Sequence changes in a minibinder against a Pseudomonas antibiotic biosynthesis monooxygenase

The target was an antibiotic biosynthesis monooxygenase from an unclassified Pseudomonas, possibly a single domain of it.

Target sequence: MVSHQIIVQLRSDQGIALAEALQETFKVLAAIPDCIGYGLCPDPQRANTWLIRGDWACARAMTEHFESAALQQLLGDLSALRPYCLTFGCESAISH

Starting binder: ETRIKLAGIIFTRKDNGPDGTLYASPSSGIQILVDKNGNLTIEFPDEDDEEKSWEVLKESRREIFRFVLEAKQEQ

This is the structural model for those sequences.
């Protein structure tokens, strides 16, 4: 299992608006066969900060997602909330 | 790396410290921090340039995640 994440820092408490903005795109992503999960949760340590996390069955499926129209749509959905900061990361450095 | 190119915009290294490497674009006001864990942070301006910054992000999404993935593999 491999994962990627987007940390979204908003200017105010807009968690409900964020969840509503991403709802349809998350449905599309979750329907992809190799997508184990794609969701949103609050960061417990920082106010107005949310974590988007995608979990994928393999690195190929995750890499294909990085090139997808669904990811482009996700970023477009995020732009409506005008976050001041986005952080991008991956959770699976494979040494083997 | 002294420069990063995203969506045709060149980001030049501005600072290299214990938290990572800061890059800035003189033409756009966008700042990018690449931390020591390989994470990439983009800070968006509050002003009229925000719409252009989002277009840069959307066009560069593959380059951003490829950069992050490759940085993790080097650790």
């Amino acid at each position: 299992m491999v994962s990627h994440q987007i940390i979204v820092q908003l200017r105010s408490d807009q968690g409900i608006a964020l969840a509503e903005a991403l709802q349809e795109t998350f449905k599309v992503l979750a329907a992809i066969p190799d997508c184990i999960g794609y969701g949103l949760c609050p960061d417990p340590q920082r106010a107005n900060t949310w974590l988007i996390r995608g979990d994928w069955a393999c690195a190929r499926a995750m890499t294909e997602h990085f090139e997808s129209a669904a990811l482009q749509q996700l970023l477009g959905d995020l732009s409506a909330l005008r976050p001041y900061c986005l952080t991008f990361g991956c959770e699976s450095a494979i040494s083997h | 790396e002294t420069r990063i190119k995203l969506a045709g915009i060149i980001f030049t290294r501005k600072d290299n410290g214990p938290d990572g490497t800061l890059y800035a674009s003189p033409s756009s006001g966008i700042q990018i921090l690449v931390d020591k864990n390989g994470n990439l942070t983009i800070e968006f301006p509050d002003e009229d340039d925000e719409e252009k910054s989002w277009e840069v992000l959307k066009e560069s999404r593959r380059e951003i995640f490829r950069f992050v993935l490759e940085a993790k593999q080097e650790q």

All structures and binding changes were computed from predicted interfaces, not measured.

Mutant 1. The starting binder, the current lead, received tryptophan in place of Phe44, leucine in place of Glu50, serine in place of Phe65 and arginine in place of Lys72. These residues had touched, respectively, target Tyr84 and Leu86, Arg82, a largely hydrophobic patch including Phe66 and Phe88, and Cys90. With these changes, the predicted complex was less stable. The binder shifted, Leu50 could not form a salt bridge, and Ser65 only hydrogen-bonded to the target Phe66 backbone. Lost aromatic packing may have contributed.

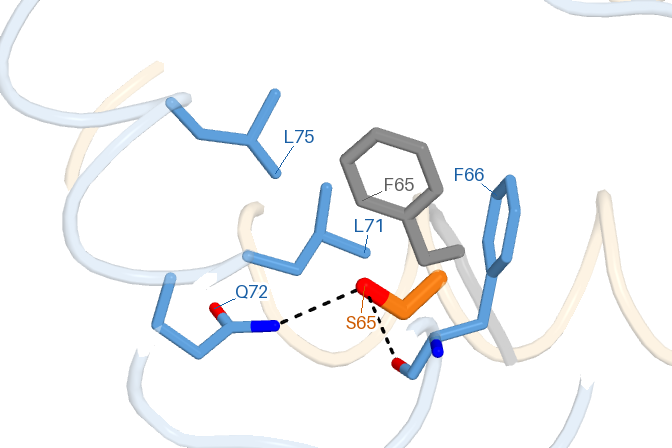
Serine in place of Phe65 near target Phe66 and Leu71, with the old binder laid onto the new pose (old side chain gray, new orange, target blue). These views use one predicted model apiece and draw its polar contacts as dashes; the discussion ignores those that don't recur across predictions.

Mutant 2. Glutamate was put in place of binder Asp46, a loop residue that formed a salt bridge with target Arg11 and a backbone hydrogen bond to Arg82. Judged against the current lead, the predicted hold was neither firmer nor looser. Glu46 made no lasting contact, suggesting that those links were dispensable. The change was not kept.

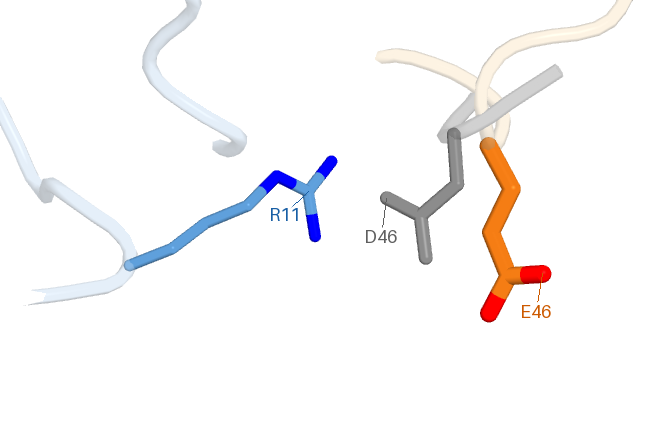
Glutamate in place of Asp46, with target Arg11.

Mutant 3. Aspartate was put in place of Asn39, in the binder strand that paired with the target. The asparagine had only grazed target Thr87, Phe88 and Gly89. The change was predicted to leave binding about the same. Asp39 was equally peripheral, probably explaining why its charge mattered little, and was not retained.

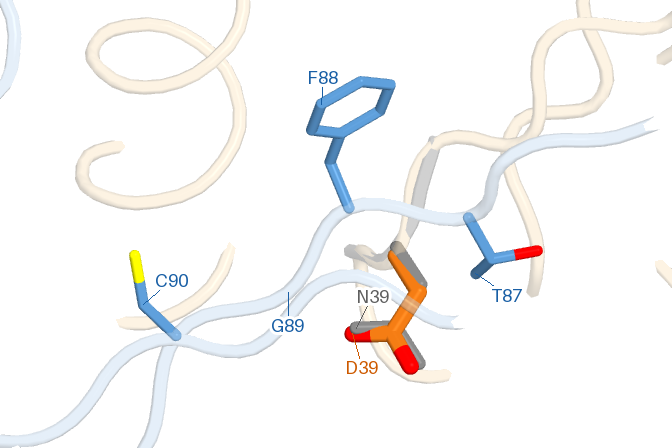
Aspartate in place of Asn39, beside target Thr87 to Cys90.

Mutant 4. This mutant had valine in place of Ile30, tyrosine in place of Asp46, phenylalanine in place of Glu50 and arginine in place of Leu69. Ile30 had lain off the interface, while the others had met target Arg11, Arg82 and Cys90. The mutant gained predicted affinity and became the current lead. Phe50 lay against target Ser79, Arg82 and Pro83, and Arg69 hydrogen-bonded to Thr63. Val30 and Tyr46 made no lasting contact, but binder Glu47 took over the salt bridges to target Arg11 and Arg82. Adding packing while retaining charge pairing plausibly helped, though no change could be credited alone.

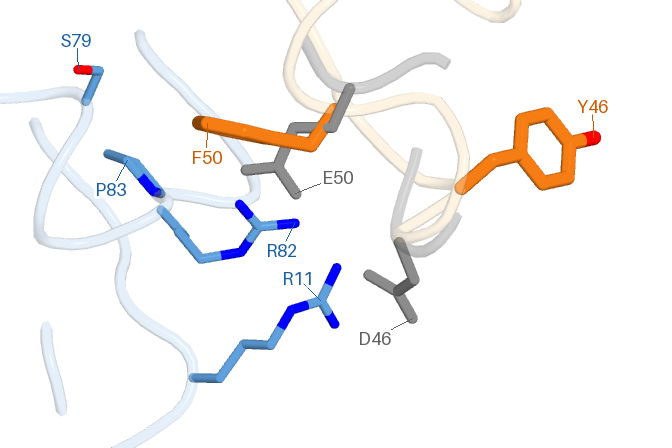
Phenylalanine in place of Glu50 and tyrosine in place of Asp46, with target Arg11, Ser79, Arg82 and Pro83.

Mutant 5. The changes were isoleucine in place of Asn39, asparagine in place of Glu43, lysine in place of Phe65 and arginine in place of Lys72. The first two residues had been peripheral, Phe65 had occupied the target's Phe66 patch, and Lys72 had touched target Cys90. Introducing them brought a large decline in predicted binding. No reliable pose emerged, possibly because lysine put a charge against a hydrophobic surface.

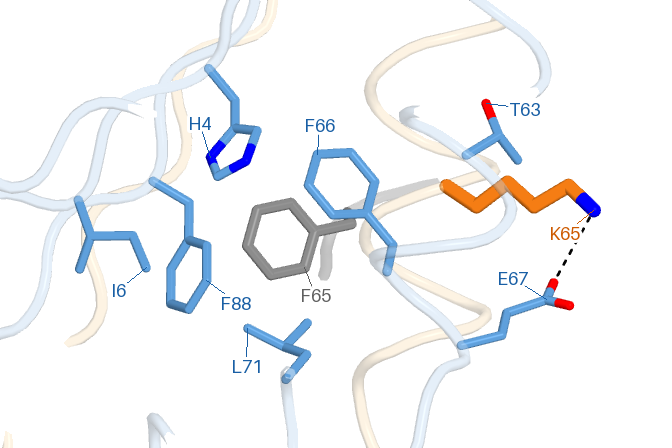
Lysine in place of Phe65, with target residues including Ile6, Phe66, Leu71 and Phe88.

Mutant 6. Alanine was put in place of Leu40, whose backbone paired with target Phe88, and proline in place of Glu47, the partner of target Arg11 and Arg82. This binder underperformed the current lead in the prediction. Both positions kept their backbone hydrogen bonds, but the salt bridges disappeared. That loss, or weaker support of the strand by alanine, could have been responsible.

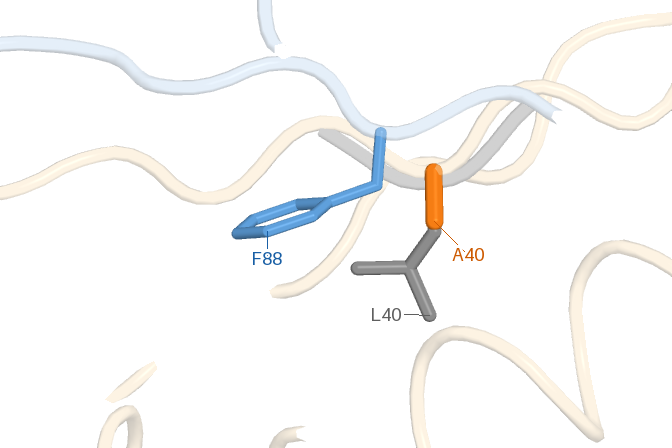
Alanine in place of Leu40, opposite target Phe88.

Mutant 7. Phenylalanine was put in place of Leu57, a binder helix residue resting against target Phe88. With this change, the complex was expected to be less stable. The ring also reached target Leu75 and Leu86, but binder Glu47 lost its salt bridges and Trp54 its hydrogen bond to the target Leu75 backbone. The rigid ring apparently disturbed neighboring interactions.

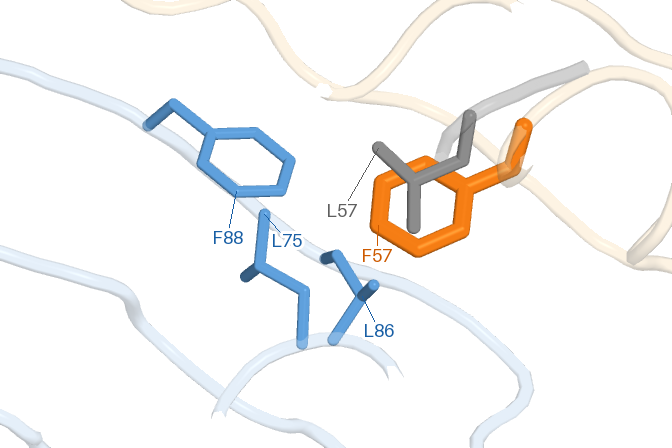
Phenylalanine in place of Leu57, among target Leu75, Leu86 and Phe88.

Mutant 8. This mutant had asparagine in place of Ile42, glutamate in place of Phe44, glutamine in place of Arg62 and leucine in place of Phe65. Ile42 and Phe44 had lined the target strand from Tyr84 to Phe88, Arg62 had touched target Glu67, and Phe65 had covered the Phe66 patch. Against the current lead, the predicted hold was far looser. The binder could not be placed with confidence, perhaps because polar side chains suited the hydrophobic strand face poorly.

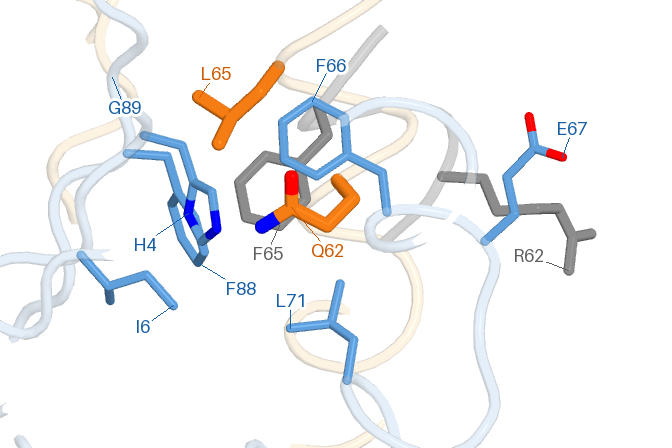
Leucine in place of Phe65 and glutamine in place of Arg62, laid onto the earlier pose, near target Phe66, Glu67 and Phe88.

Mutant 9. Arginine was put in place of binder Asn16, which had no sustained contact with the target. The change was predicted to make a better binder, which became the current lead. Arg16 also stayed off the interface, and binder Glu47 lost its salt bridge to target Arg82, so the contacts did not explain the gain.

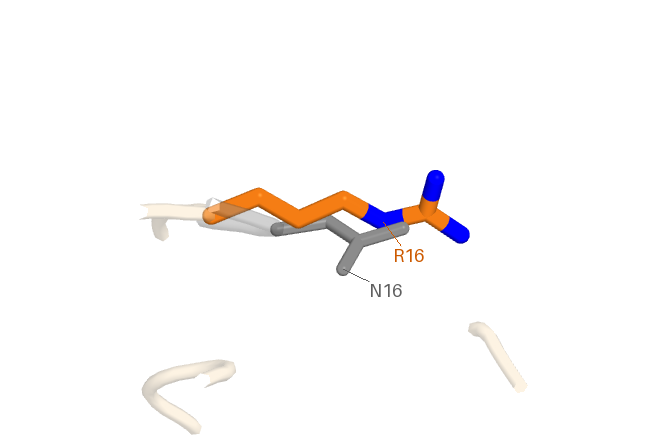
Arginine in place of Asn16, with no target residue near enough to draw.

Mutant 10. Serine was put in place of Thr41, which hydrogen-bonded to target Thr87, and methionine in place of Glu43, which skimmed target Tyr84 and Cys85. The mutant gained predicted affinity and became the current lead. Ser41 kept the hydrogen bond, Met43 lay against target Cys85, and binder Ile42 reached target Leu86, although Phe44 and Phe65 gave up some contacts. Nonpolar methionine may have suited the cysteine better than glutamate had, but neither change was tested alone.

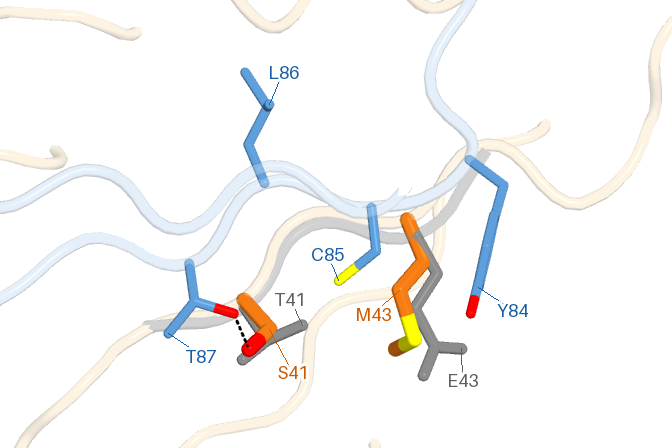
Serine in place of Thr41 and methionine in place of Glu43, opposite target Tyr84 to Thr87.

Mutant 11. Methionine was put in place of Leu57, which still touched target Phe88. Introducing it produced essentially no shift in predicted binding, and leucine was retained. Met57 contacted target Leu75 and Leu86 instead. A flexible hydrophobic chain was apparently accommodated more readily than the ring in mutant 7.

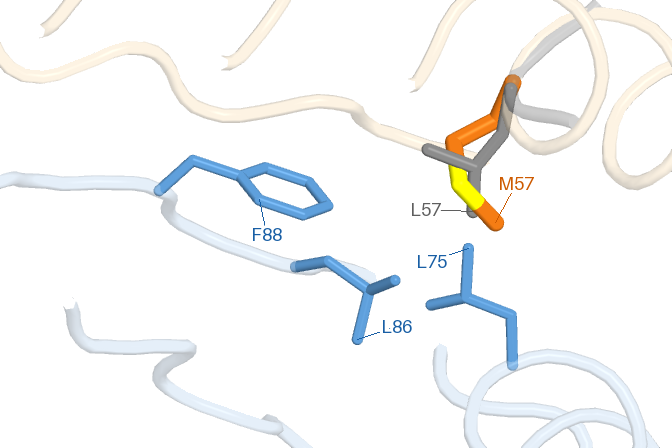
Methionine in place of Leu57, with target Leu75, Leu86 and Phe88.

Mutant 12. The changes were methionine in place of Phe44, glutamine in place of Glu47, serine in place of Leu57 and glutamine in place of Arg61. The old side chains had met, respectively, target Tyr84, Arg11, Phe88, and Leu71 with Gln72. This binder was predicted to underperform the current lead by a wide margin. Gln61 added hydrogen bonds to the target backbone, but the Tyr84 packing, the Arg11 salt bridge and all contact at binder position 57 were lost, probably outweighing them.

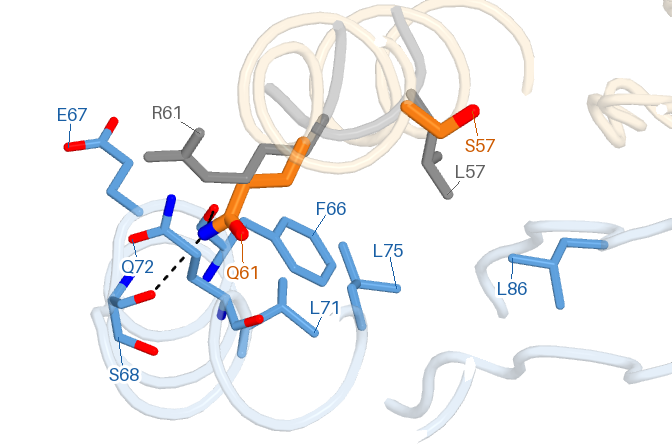
Glutamine in place of Arg61 and serine in place of Leu57, near target Phe66, Ser68, Gln72, Leu75 and Leu86.

Mutant 13. This mutant had glutamine in place of Met43, methionine in place of Phe44, aspartate in place of Glu47 and phenylalanine in place of Leu57. Their predecessors had touched target Cys85, Tyr84, Arg11 and Phe88, respectively. With these changes, the modelled complex was far less stable. Met44 stayed against target Tyr84, but Gln43 scarcely reached Cys85 and Asp47 missed Arg11. These losses probably compounded the penalty already seen with Phe57.

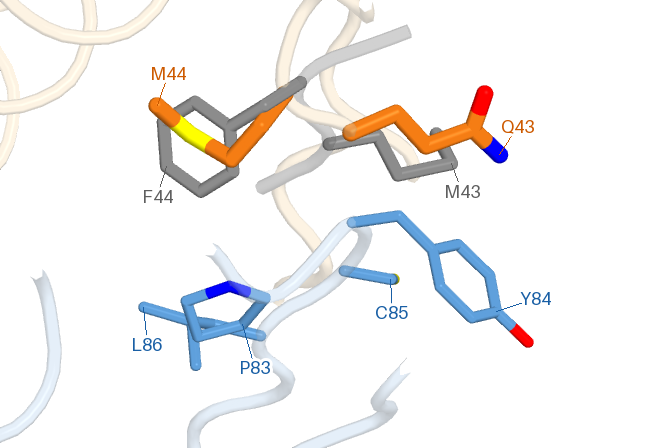
Methionine in place of Phe44 and glutamine in place of Met43, beside target Pro83 to Leu86.

Mutant 14. The changes were phenylalanine in place of Leu33, glutamate in place of Phe50, glutamine in place of Trp54 and glutamate in place of Arg69. Leu33 had lain off the interface, the two aromatics had covered target Leu75, Leu78, Ser79, Arg82, Pro83 and Leu86, and Arg69 had bonded to target Thr63. Compared with the current lead, the predicted hold was looser. Glu50 paired with target Arg82 and Glu69 kept the Thr63 bond, but Gln54 made only glancing contact. The salt bridge apparently could not replace the aromatic packing.

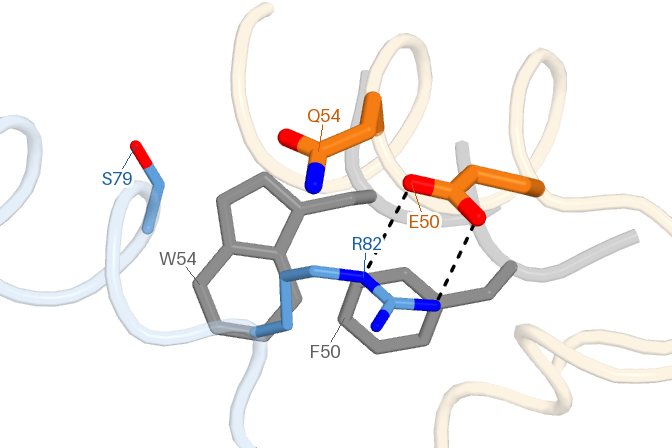
Glutamine in place of Trp54 and glutamate in place of Phe50, near target Ser79 and Arg82, with the old binder laid onto the new pose.

Mutant 15. Glutamate in place of Phe50 and glutamine in place of Trp54 recurred, with methionine in place of Glu1 and phenylalanine in place of Leu57. Glu1 had made no contact, and the other three had spanned the target surface from Leu75 to Phe88. The changes were predicted to leave a far poorer binder. Phe57 spread over the former tryptophan site but no longer touched target Phe88, and Gln54 lost contact. A ring supplied from the next helical turn seemed an inadequate substitute.

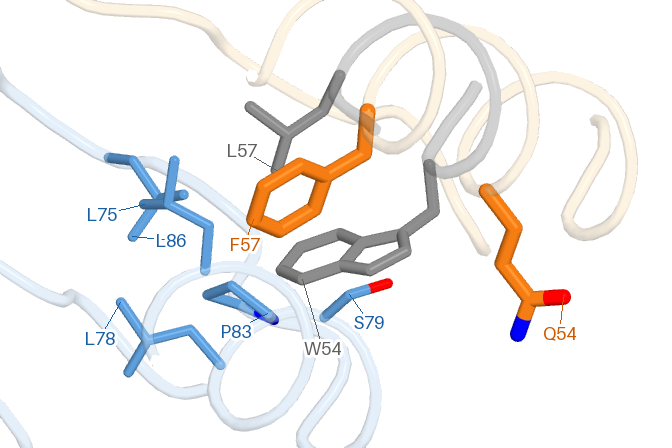
Phenylalanine in place of Leu57 and glutamine in place of Trp54, near target Leu75, Leu78, Pro83 and Leu86, with the old binder laid onto the new pose.

Mutant 16. This mutant had tryptophan in place of Phe50, serine in place of Trp54, leucine in place of Arg61 and leucine in place of Arg69. The aromatics had flanked target Pro83, and the arginines had reached target Leu71, Gln72 and Thr63. The mutant lost much of its predicted affinity. Trp50 preserved the phenylalanine's contacts and both leucines found nonpolar partners, but Ser54 touched nothing steadily, again implicating the loss of Trp54.

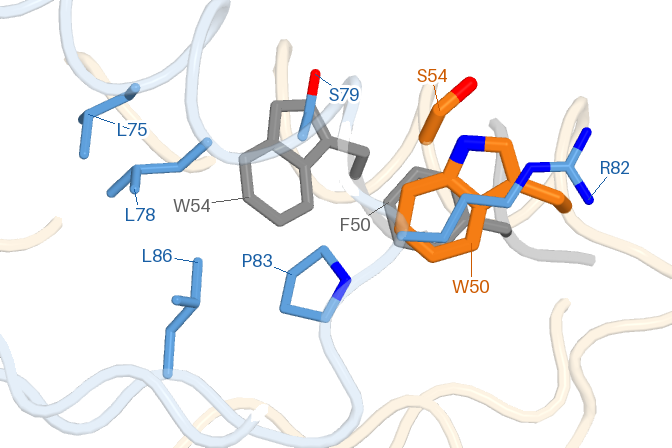
Tryptophan in place of Phe50 and serine in place of Trp54, with target Leu75, Leu78, Ser79, Arg82, Pro83 and Leu86.

Mutant 17. The changes were glycine in place of Ser41, leucine in place of Ile42, lysine in place of Glu51 and leucine in place of Phe65. Ser41 and Ile42 had engaged target Leu86 to Phe88, Glu51 had paired with target Arg82, and Phe65 now lay against target Met62, Thr63, Phe66 and Cys90. Introducing them brought a steep decline in predicted binding. The binder moved, the Thr87 hydrogen bond vanished, and Lys51 and Leu65 disengaged. Charge repulsion at target Arg82 and the missing ring were both plausible causes.

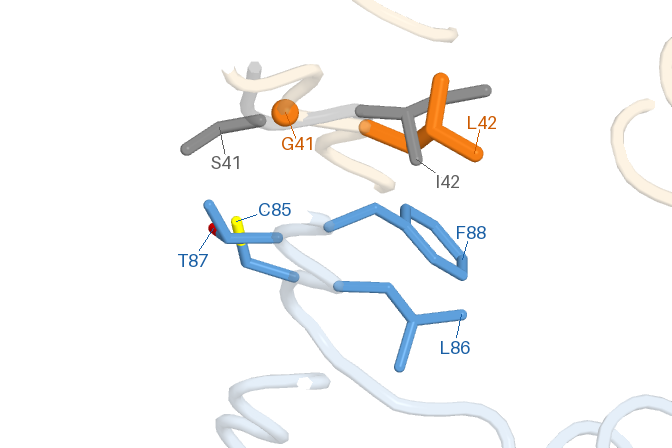
Leucine in place of Ile42 and glycine in place of Ser41, opposite target Cys85 to Phe88.

Mutant 18. Lysine was put in place of binder Arg66, a helix residue without a persistent target partner. This binder roughly matched the current lead in the prediction and was not carried forward. Lys66 kept the charge and stayed off the interface, which probably explained the tolerance despite minor contact losses elsewhere.

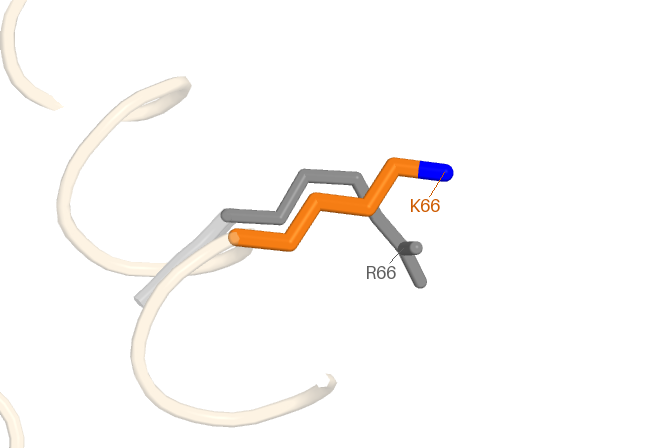
Lysine in place of Arg66, with no target residue within drawing range.

Mutant 19. This mutant had tryptophan in place of Phe44, aspartate in place of Glu47, serine in place of Arg62 and tyrosine in place of Ile64. The old side chains had contacted target Tyr84, Arg11, Glu67 and Phe88, respectively. With these changes, the complex was expected to be far less stable. Trp44 and Tyr64 widened their contacts and Asp47 paired with target Arg11 and Arg82, but binder Trp54 lost target Leu78 and its hydrogen bond to Leu75. The bulkier rings may have unseated the helix, though the contacts did not explain so large a loss.

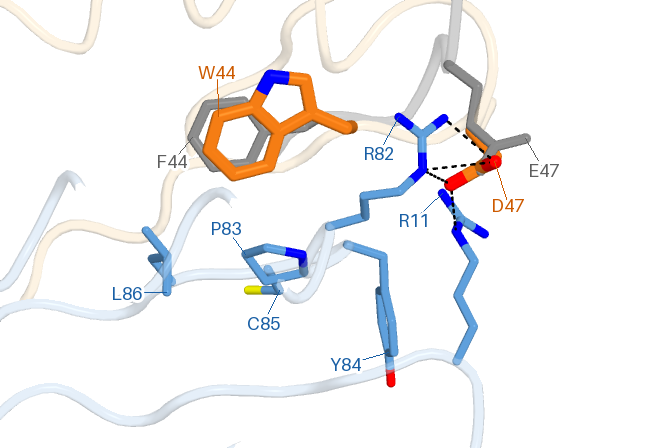
Tryptophan in place of Phe44 and aspartate in place of Glu47, near target Arg11 and Arg82 to Leu86.

Mutant 10 was the best design overall, incorporating the changes of mutants 4 and 9. It was predicted to bind far better than the starting binder, through a confidently modelled interface.

Final binder: ETRIKLAGIIFTRKDRGPDGTLYASPSSGVQILVDKNGNLSIMFPYEDDFEKSWEVLKESRREIFRFVREAKQEQ

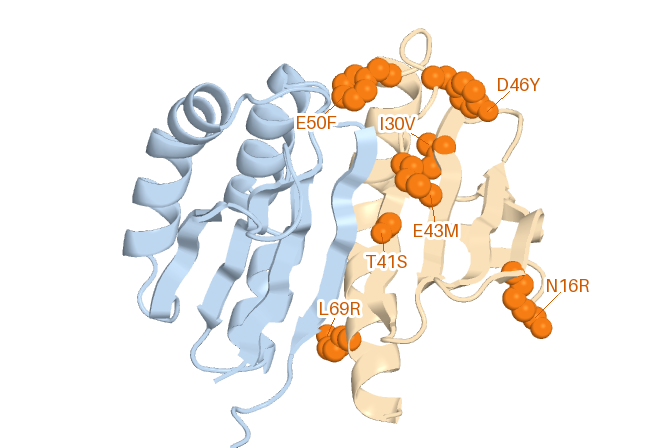
The final complex, with the target pale blue, the binder pale orange and side chains differing from the start as orange spheres.

The predictions favored a binder that paired residues 40 to 44, backbone to backbone, with target Tyr84 to Phe88 and laid a helix alongside. On the strand, the favored design had a hydroxyl at position 41 for target Thr87, hydrophobic Ile42 and Met43 for Phe88, Leu86 and Cys85, and Phe44 for Tyr84. On the helix, it had aromatic Phe50 and Trp54 around target Pro83, Phe65 against target Phe66, and aliphatic residues at 57, 64 and 68 around target Phe88. Glu47 and Glu51 supplied acidic partners for target Arg11 and Arg82, while Arg61, Arg62 and Arg69 reached the target's helices.

The predictions disfavored phenylalanine at binder position 57, where leucine or methionine served. Every mutant replacing Phe44, Glu47, Trp54 or Phe65 also had poorer predicted binding, although each carried other changes. Overall, the predictions favored preserving these residues, avoiding small or polar side chains on the hydrophobic face, and not adding bulk merely to gain contacts.